Substitutions in a nanobody against nucleotide-binding protein SCO4614

The target is nucleotide-binding protein SCO4614: MADSSFDIVSKVERQEVDNALNQAAKEISQRYDFKGVGASISWSGEKILMEANSEDRVTAVLDVFQSKLIKRGISLKALDAGEPQLSGKEYKIFASIEEGISQENAKKVAKLIRDEGPKGVKAQVQGEELRVSSKSRDDLQTVISLLKGQDFDFALQFVNYR

The starting nanobody, numbered sequentially along the chain, is: EVQLVESGGGLVQPGGSLRLSCAASGFYFVFSSMSWVRQAPGKGLEWIGRINSRGRTYYNPSLESLVTISRDNSKNTLYLQMNSLRAEDTATYYCARVQPGSGGRIDGLDYWGQGTTVTVSS

Computed backbone of the complex, before any changes:
């Protein structure tokens, strides 16, 4: 019973992404500035396909989708959108949802905790996650504050408090 | 404070190669996505590509055969390798940090360097 702990993860609820996509599709179907521009958003396998007849309009589709992701609590850091590409008469953006913390990024987060966090804290890389433990719950809160103060290009959540 | 300093520009002959560098400080470079953008004289900004913290690269399709973006996290340095240079590649080249969560296009770049000028001429 000596140590408290929490996990650092990068998880995305796929149903919530689908809900955001459906809300975006509905807004695109209703907005006057999308009339006649061939705008759409849909799943294409594991990727999200956005289309319109111009670079400006397909980028606007992406903006709408991003706003719905935010409203549903999904970090935009989890969205990896490509560049608009012309295919036939349509501009297309493919996007992916990124989950998990890469081994490289997990090692970098562990190093940050070791170098700048409280001395009694241990961080262990476990697959696509990290486990952070300490005898001090205050030290764990210090680690959370340290990590929340960083501008990571990937999403993190702190879960499984023990 | 965030600083991005480009270097390695200059005069190069057509068909030549050049590697630009961008030295980063004032933020944790290792966790950041970074981008290159250029601006030819009298033209607008042209996005070249980006590289995320995992080392994954994304390129402007019109340029992807000509350029390679890389990073050296131990030196906090971003690189742009350019090959088979042409007169139309004459431009000021900018290094920029991608604002986290922005999607990585030009309007999502929050800190910019001063630029380094590349002139491709005989």
């Amino acid at each position: 019973m000596a140590d408290s702990s929490f996990d650092i993860v990068s998880k995305v609820e796929r149903q919530e992404v689908d809900n955001a996509l459906n809300q975006a599709a509905k807004e695109i179907s209703q907005r006057y500035d999308f009339k006649g521009v061939g705008a759409s958003i849909s799943w294409s396998g594991e990727k999200i396909l956005m289309e319109a007849n111009s670079e400006d309009r397909v980028t606007a589709v992406l903006d709408v989708f991003q706003s719905k992701l935010i409203k549903r609590g999904i970090s935009l850091k989890a969205l990896d959108a490509g560049e608009p590409q012309l295919s036939g008469k349509e501009y297309k953006i493919f996007a992916s949802i990124e989950e998990g913390i890469s081994q490289e990024n997990a090692k970098k987060v562990a190093k940050l905790i070791r170098d700048e966090g409280p001395k009694g804290v241990k961080a262990q890389v476990q697959g696509e996650e990290l486990r952070v433990s300490s005898k001090s719950r205050d030290d764990l809160q210090t680690v959370i504050s340290l990590l929340k103060g960083q501008d990571f290009d990937f999403a993190l959540q702190f879960v499984n408090y023990r | 404070e965030v600083q991005l300093v480009e270097s390695g520009g200059g005069l190069v002959q057509p068909g030549g190669s050049l590697r630009l560098s961008c030295a980063a400080s004032g933020f944790y470079f290792v966790f950041s996505s970074m981008s290159w953008v250029r601006q030819a004289p009298g033209k607008g900004l042209e996005w070249i590509g980006r590289i995320n913290s995992r080392g994954r690269t994304y390129y402007n399709p019109s340029l992807e055969s000509l350029v390679t973006i890389s990073r050296d996290n131990s030196k906090n340095t971003l690189y742009l390798q350019m090959n088979s240079l042409r007169a139309e590649d004459t431009a000021t080249y900018y290094c920029a940090r991608v604002q986290p969560g922005s999607g990585g296009r030009i309007d999502g770049l929050d800190y910019w360097g001063q630029g380094t000028t590349v002139t491709v001429s005989s």

All structures and binding effects here are computed estimates that only experiments could confirm.

The first mutant is N52→Y, and predicted affinity decreases sharply from the starting baseline. N52, in CDR2, only grazes target D153, and with tyrosine there the nanobody has no reliably modelled position on the target. So light a contact is little to lose, which suggests that the ring lacks room.

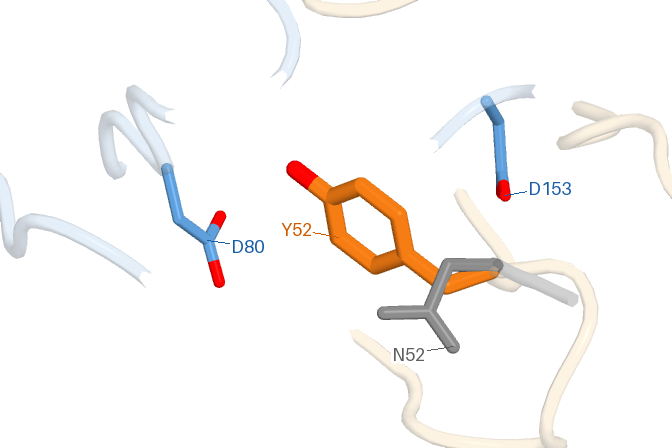
N52→Y is overlaid on the baseline pose near target D80 and D153, with the old side chain gray, the new one orange and target residues blue. Only one of the repeated predictions is pictured each time, with dashes for its possible hydrogen bonds; the description keeps to bonds found in a majority of the models.

Y28→N + R105→L is predicted to bind far worse. In CDR1, Y28 rests against target L112 and Q150 and hydrogen-bonds to E116, while R105 in CDR3 lies against target E83. The mutant yields no dependable complex, and the effects of its two substitutions cannot be separated.

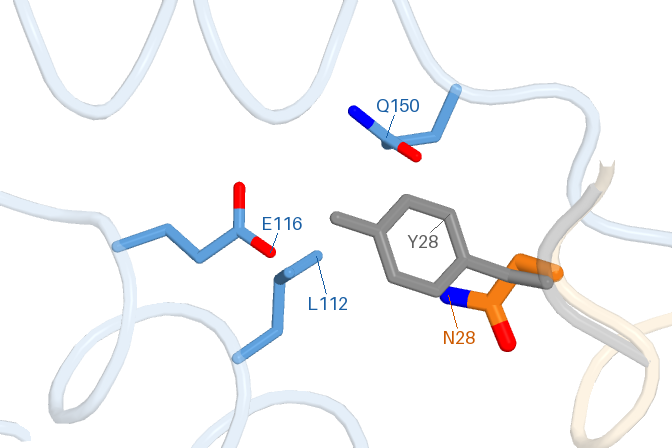
Y28→N is overlaid on the baseline pose beside target L112, E116 and Q150.

Y28→K is predicted to be severely damaging. Lysine could in principle pair with target E116, but no convincing binding mode emerges. Tyrosine probably suits this helical patch because it offers both a flat surface for target L112 and a hydroxyl for E116.

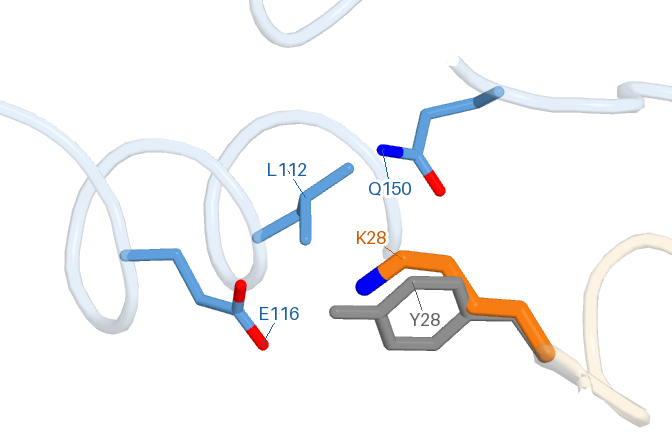
Y28→K is superimposed on the baseline pose, with target L112, E116 and Q150.

With Y58→K, predicted affinity is about unchanged, and the baseline stays. The CDR2 tyrosine touches and hydrogen-bonds to target D80. Lysine forms a salt bridge with that aspartate, bonds to its backbone and reaches target G82, but binder R50 loses its hydrogen bond to the backbone of target A81. The gains and losses appear to cancel.

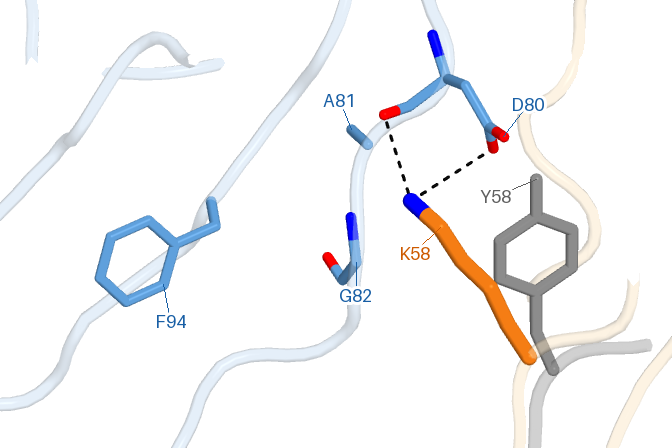
Y58→K is shown with target D80, A81, G82 and F94.

R105→H is predicted to be tolerated, without a gain that would carry it forward. Histidine hydrogen-bonds to target E83, where arginine simply packs, and binder Y58 picks up a contact with target G82. Another sizeable polar residue can apparently stand in for this arginine.

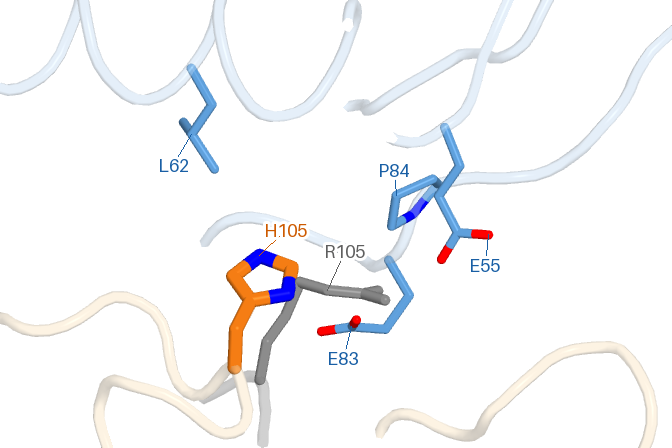
R105→H appears among target E55, L62, E83 and P84.

For R54→Y, predicted affinity decreases greatly. R54 in CDR2 leans on target S102, whereas the mutant cannot be placed with confidence. A rigid aromatic ring may fit this polar surface less easily than a flexible, charged chain.

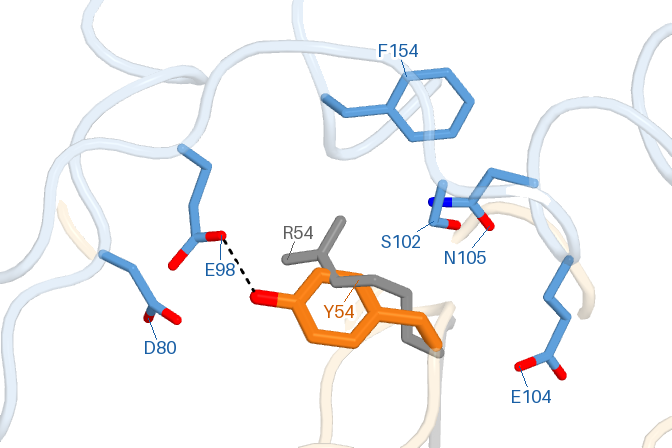
R54→Y is drawn with target residues including E98, S102 and N105.

The R105→G mutant is predicted to bind much worse, and its bound structure is uncertain. Glycine removes the side chain that meets target E83 and gives the backbone more freedom. Since histidine is tolerated, either the missing contact or a looser CDR3 is a likelier cause than the lost charge.

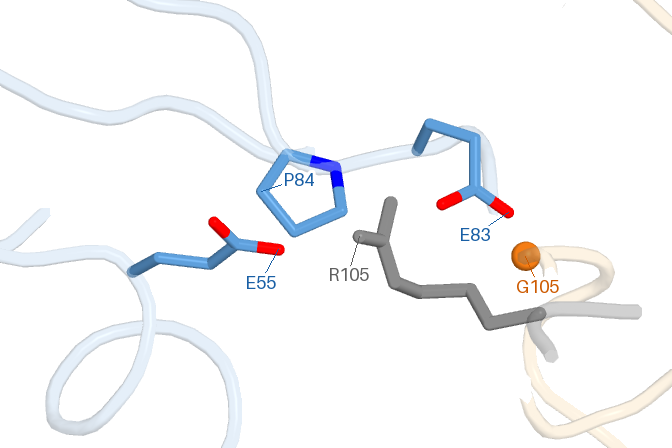
R105→G is shown near target E55, E83 and P84.

S32→K + Y58→P is predicted to be advantageous and becomes the baseline. S32 in CDR1 scarcely reaches target D151 and D153, but the longer lysine hydrogen-bonds to the backbone of target Q150 and D151, whose carbonyl oxygens suit its amino group. P58 gives up the tyrosine's contacts with target D80.

Elsewhere, binder R54 trades contact with target S102 for a bond to the backbone of target G100, binder P100 meets target F152, and binder V30 loses its backbone bond to target K108. The lysine is a plausible source of the gain, although neither substitution is tested alone.

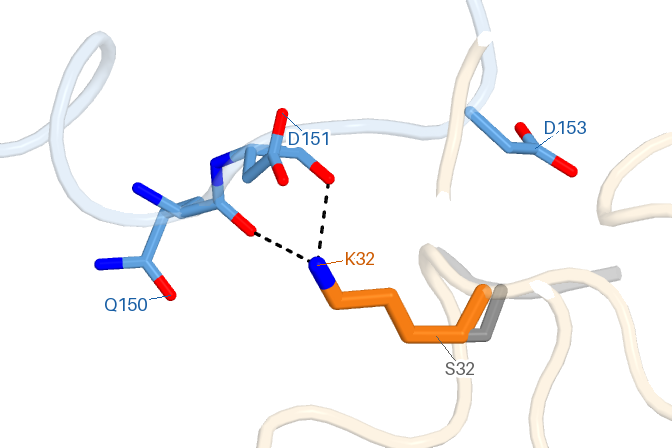
S32→K is shown beside target Q150, D151 and D153.

With N52→L + R54→W, predicted affinity decreases steeply. Leucine, like asparagine, only brushes target D153. In this baseline R54 packs against target E98, forms a salt bridge with it and bonds to target G100; tryptophan makes only glancing contacts. Binder V30 regains its bond to target K108, to little apparent benefit. The result fits a dislike of aromatics at binder position 54, though leucine may contribute.

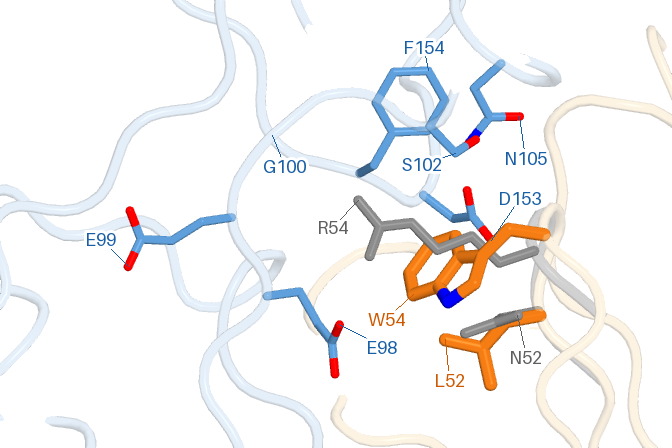
N52→L + R54→W appears with target residues including E98, G100, S102 and D153.

Y28→W + R56→I is predicted to bind worse. Tryptophan keeps the contact with target L112 but loses Q150 and the hydrogen bond to E116. In CDR2, isoleucine cannot replace the salt bridges from R56 to target D80 and E98. Binder S53, R54 and R105 also lose polar links to target K108, G100 and D63, respectively. Either substitution could account for the decline.

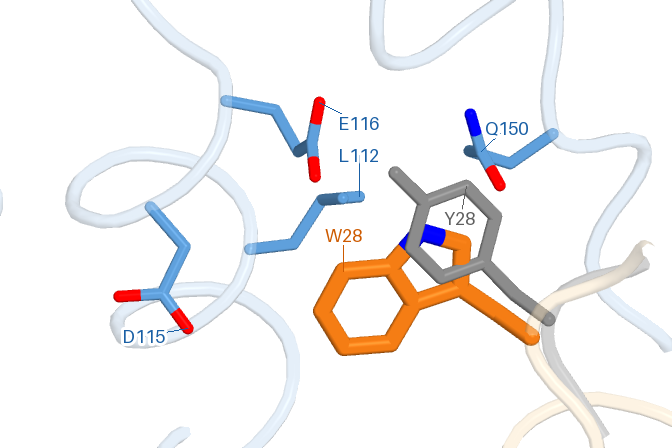
Y28→W is drawn with target L112, D115, E116 and Q150.

With R54→D, predicted affinity increases, and the substitution joins the baseline. Its own contacts do not explain this: aspartate gives up the links to target E98 and G100 and only skims S102, E104 and N105. The benefit may come from adjustments around the shorter side chain. Binder V30 recovers its backbone bond to target K108, binder R56 settles against target E98, and the backbone of binder I106 bonds to target E83, although binder R50 loses its bond to target A81.

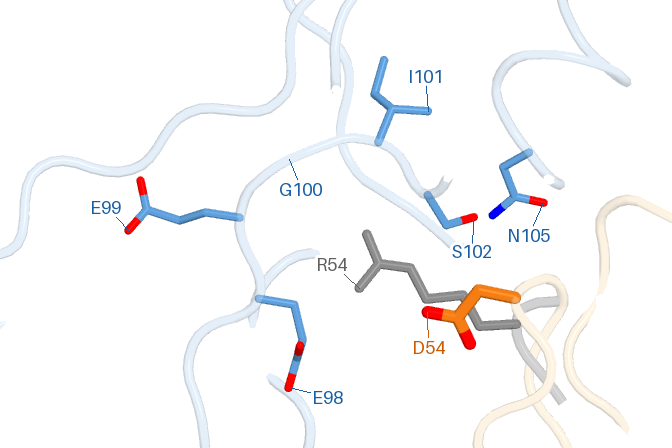
R54→D is shown near target E98, G100, S102 and N105.

R50→K is predicted to be tolerated, with no real change, so the baseline keeps arginine. Both residues form a salt bridge from CDR2 to target D80, suggesting that the charge matters more here than the shape of the group carrying it.

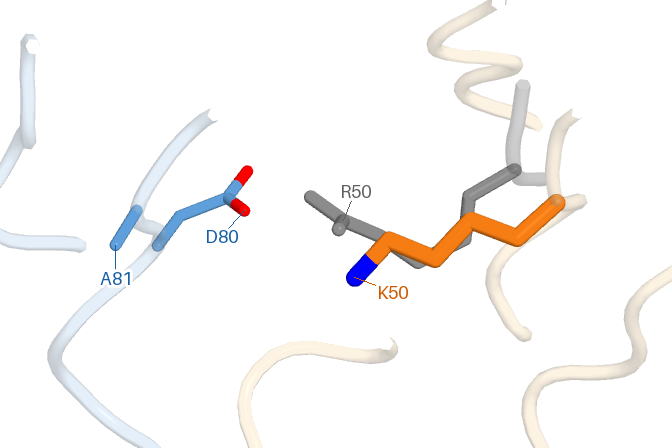
R50→K appears beside target D80 and A81.

S33→Y + D54→L is predicted to be highly damaging, and no trustworthy complex results. S33 in CDR1 hydrogen-bonds to target D153 through both backbone and side chain, a close arrangement that tyrosine would probably disrupt. Leucine also puts a hydrophobic group by the polar surface that D54 skims, so the cause remains unassigned.

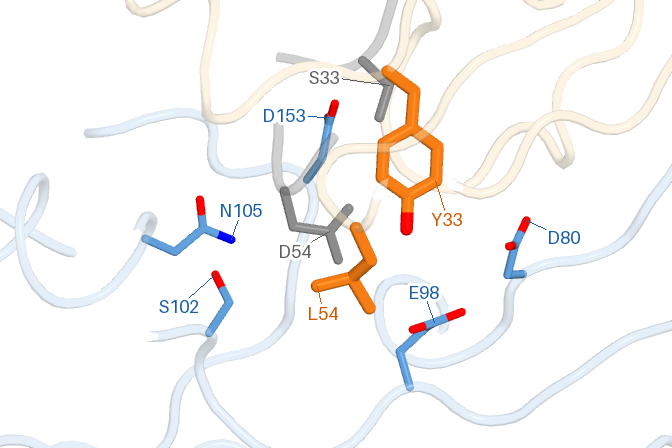
S33→Y + D54→L is drawn with target D80, E98, S102, N105 and D153.

For G101→R, predicted affinity decreases. The CDR3 glycine makes only faint contact with target L76 and K77. Arginine presses against that lysine, bringing two positive charges together, and their repulsion likely outweighs the added contact.

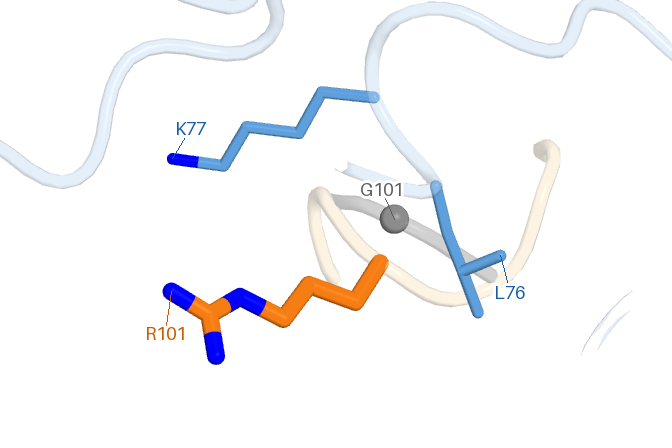
G101→R is shown with target L76 and K77.

S53→H is predicted to bind far worse, with no well-defined bound position. In CDR2, the S53 hydroxyl bonds to target N105 and D153, while its backbone bonds to target K108 and D153. Histidine can form hydrogen bonds too, but is probably too large for this tight network.

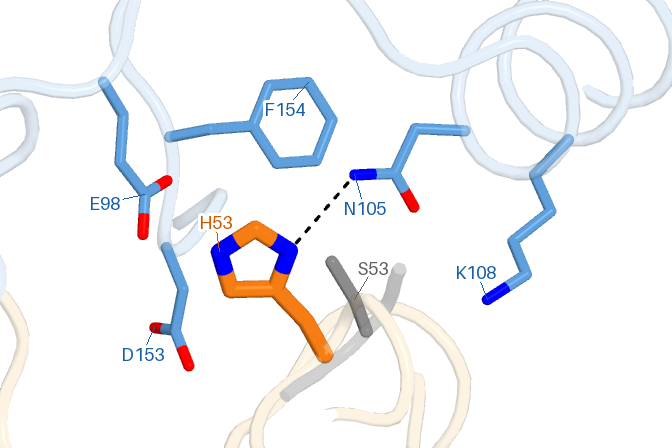
S53→H appears among target E98, N105, K108, D153 and F154.

With S53→H + P100→G, predicted affinity again decreases sharply, and the complex remains uncertain. Glycine removes the CDR3 proline ring that sits against target D151, F152 and D153. Because the histidine alone is predicted to be so damaging, this mutant says little about the proline.

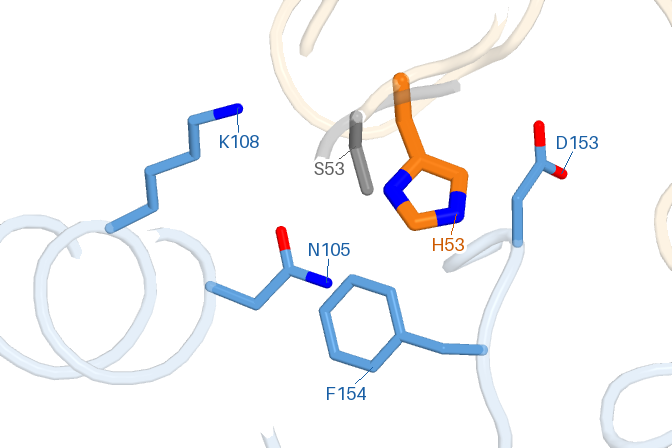
S53→H is drawn with target N105, K108, D153 and F154.

R105→P is predicted to be damaging. In this baseline R105 lies against target L62. Proline touches target E83 instead, and the neighbouring binder I106 loses its backbone bond to that glutamate. The constrained ring may bend CDR3 away from the shape this bond requires.

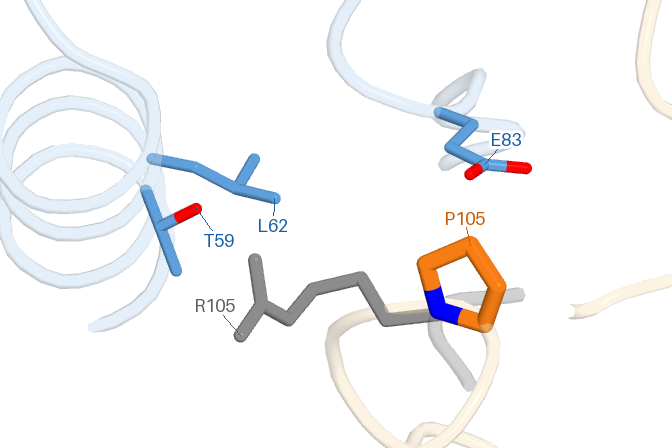
R105→P is shown near target T59, L62 and E83.

The best design overall carries S32→K + R54→D + Y58→P. It is predicted to bind far better than the start, and its interface is modelled with moderate confidence.

Its sequence is: EVQLVESGGGLVQPGGSLRLSCAASGFYFVFKSMSWVRQAPGKGLEWIGRINSDGRTPYNPSLESLVTISRDNSKNTLYLQMNSLRAEDTATYYCARVQPGSGGRIDGLDYWGQGTTVTVSS

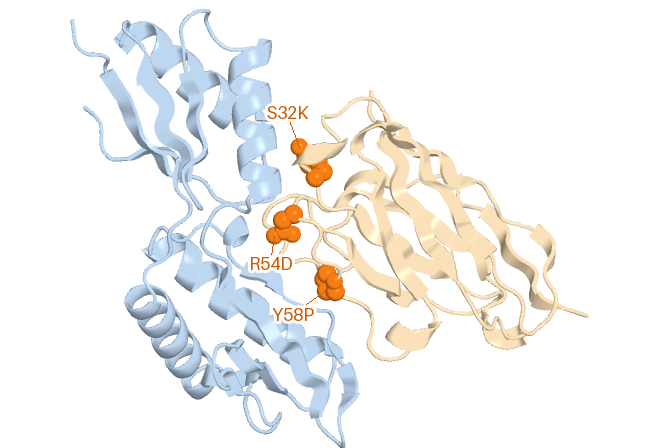
The final complex shows the target in pale blue and the binder in pale orange, with S32→K, R54→D and Y58→P as orange spheres.

The predictions favor a binder that grips the target loop around D153 with small hydrogen-bonding residues at positions 33 and 53, and reaches the backbone of target Q150 and D151 with lysine at 32, tested only alongside proline at 58. Binder Y28 and F31 provide aromatic surfaces for the adjoining helices. Positive residues at binder positions 50 and 56 complement target D80 and E98, with either arginine or lysine serving at 50. Aspartate is preferred at binder position 54, and arginine or histidine suits 105.

Within the binder, the predictions argue against bulky rings at 52, 53 and 54, lysine in place of Y28, glycine or proline at 105, and a positive side chain at 101, where it would face target K77.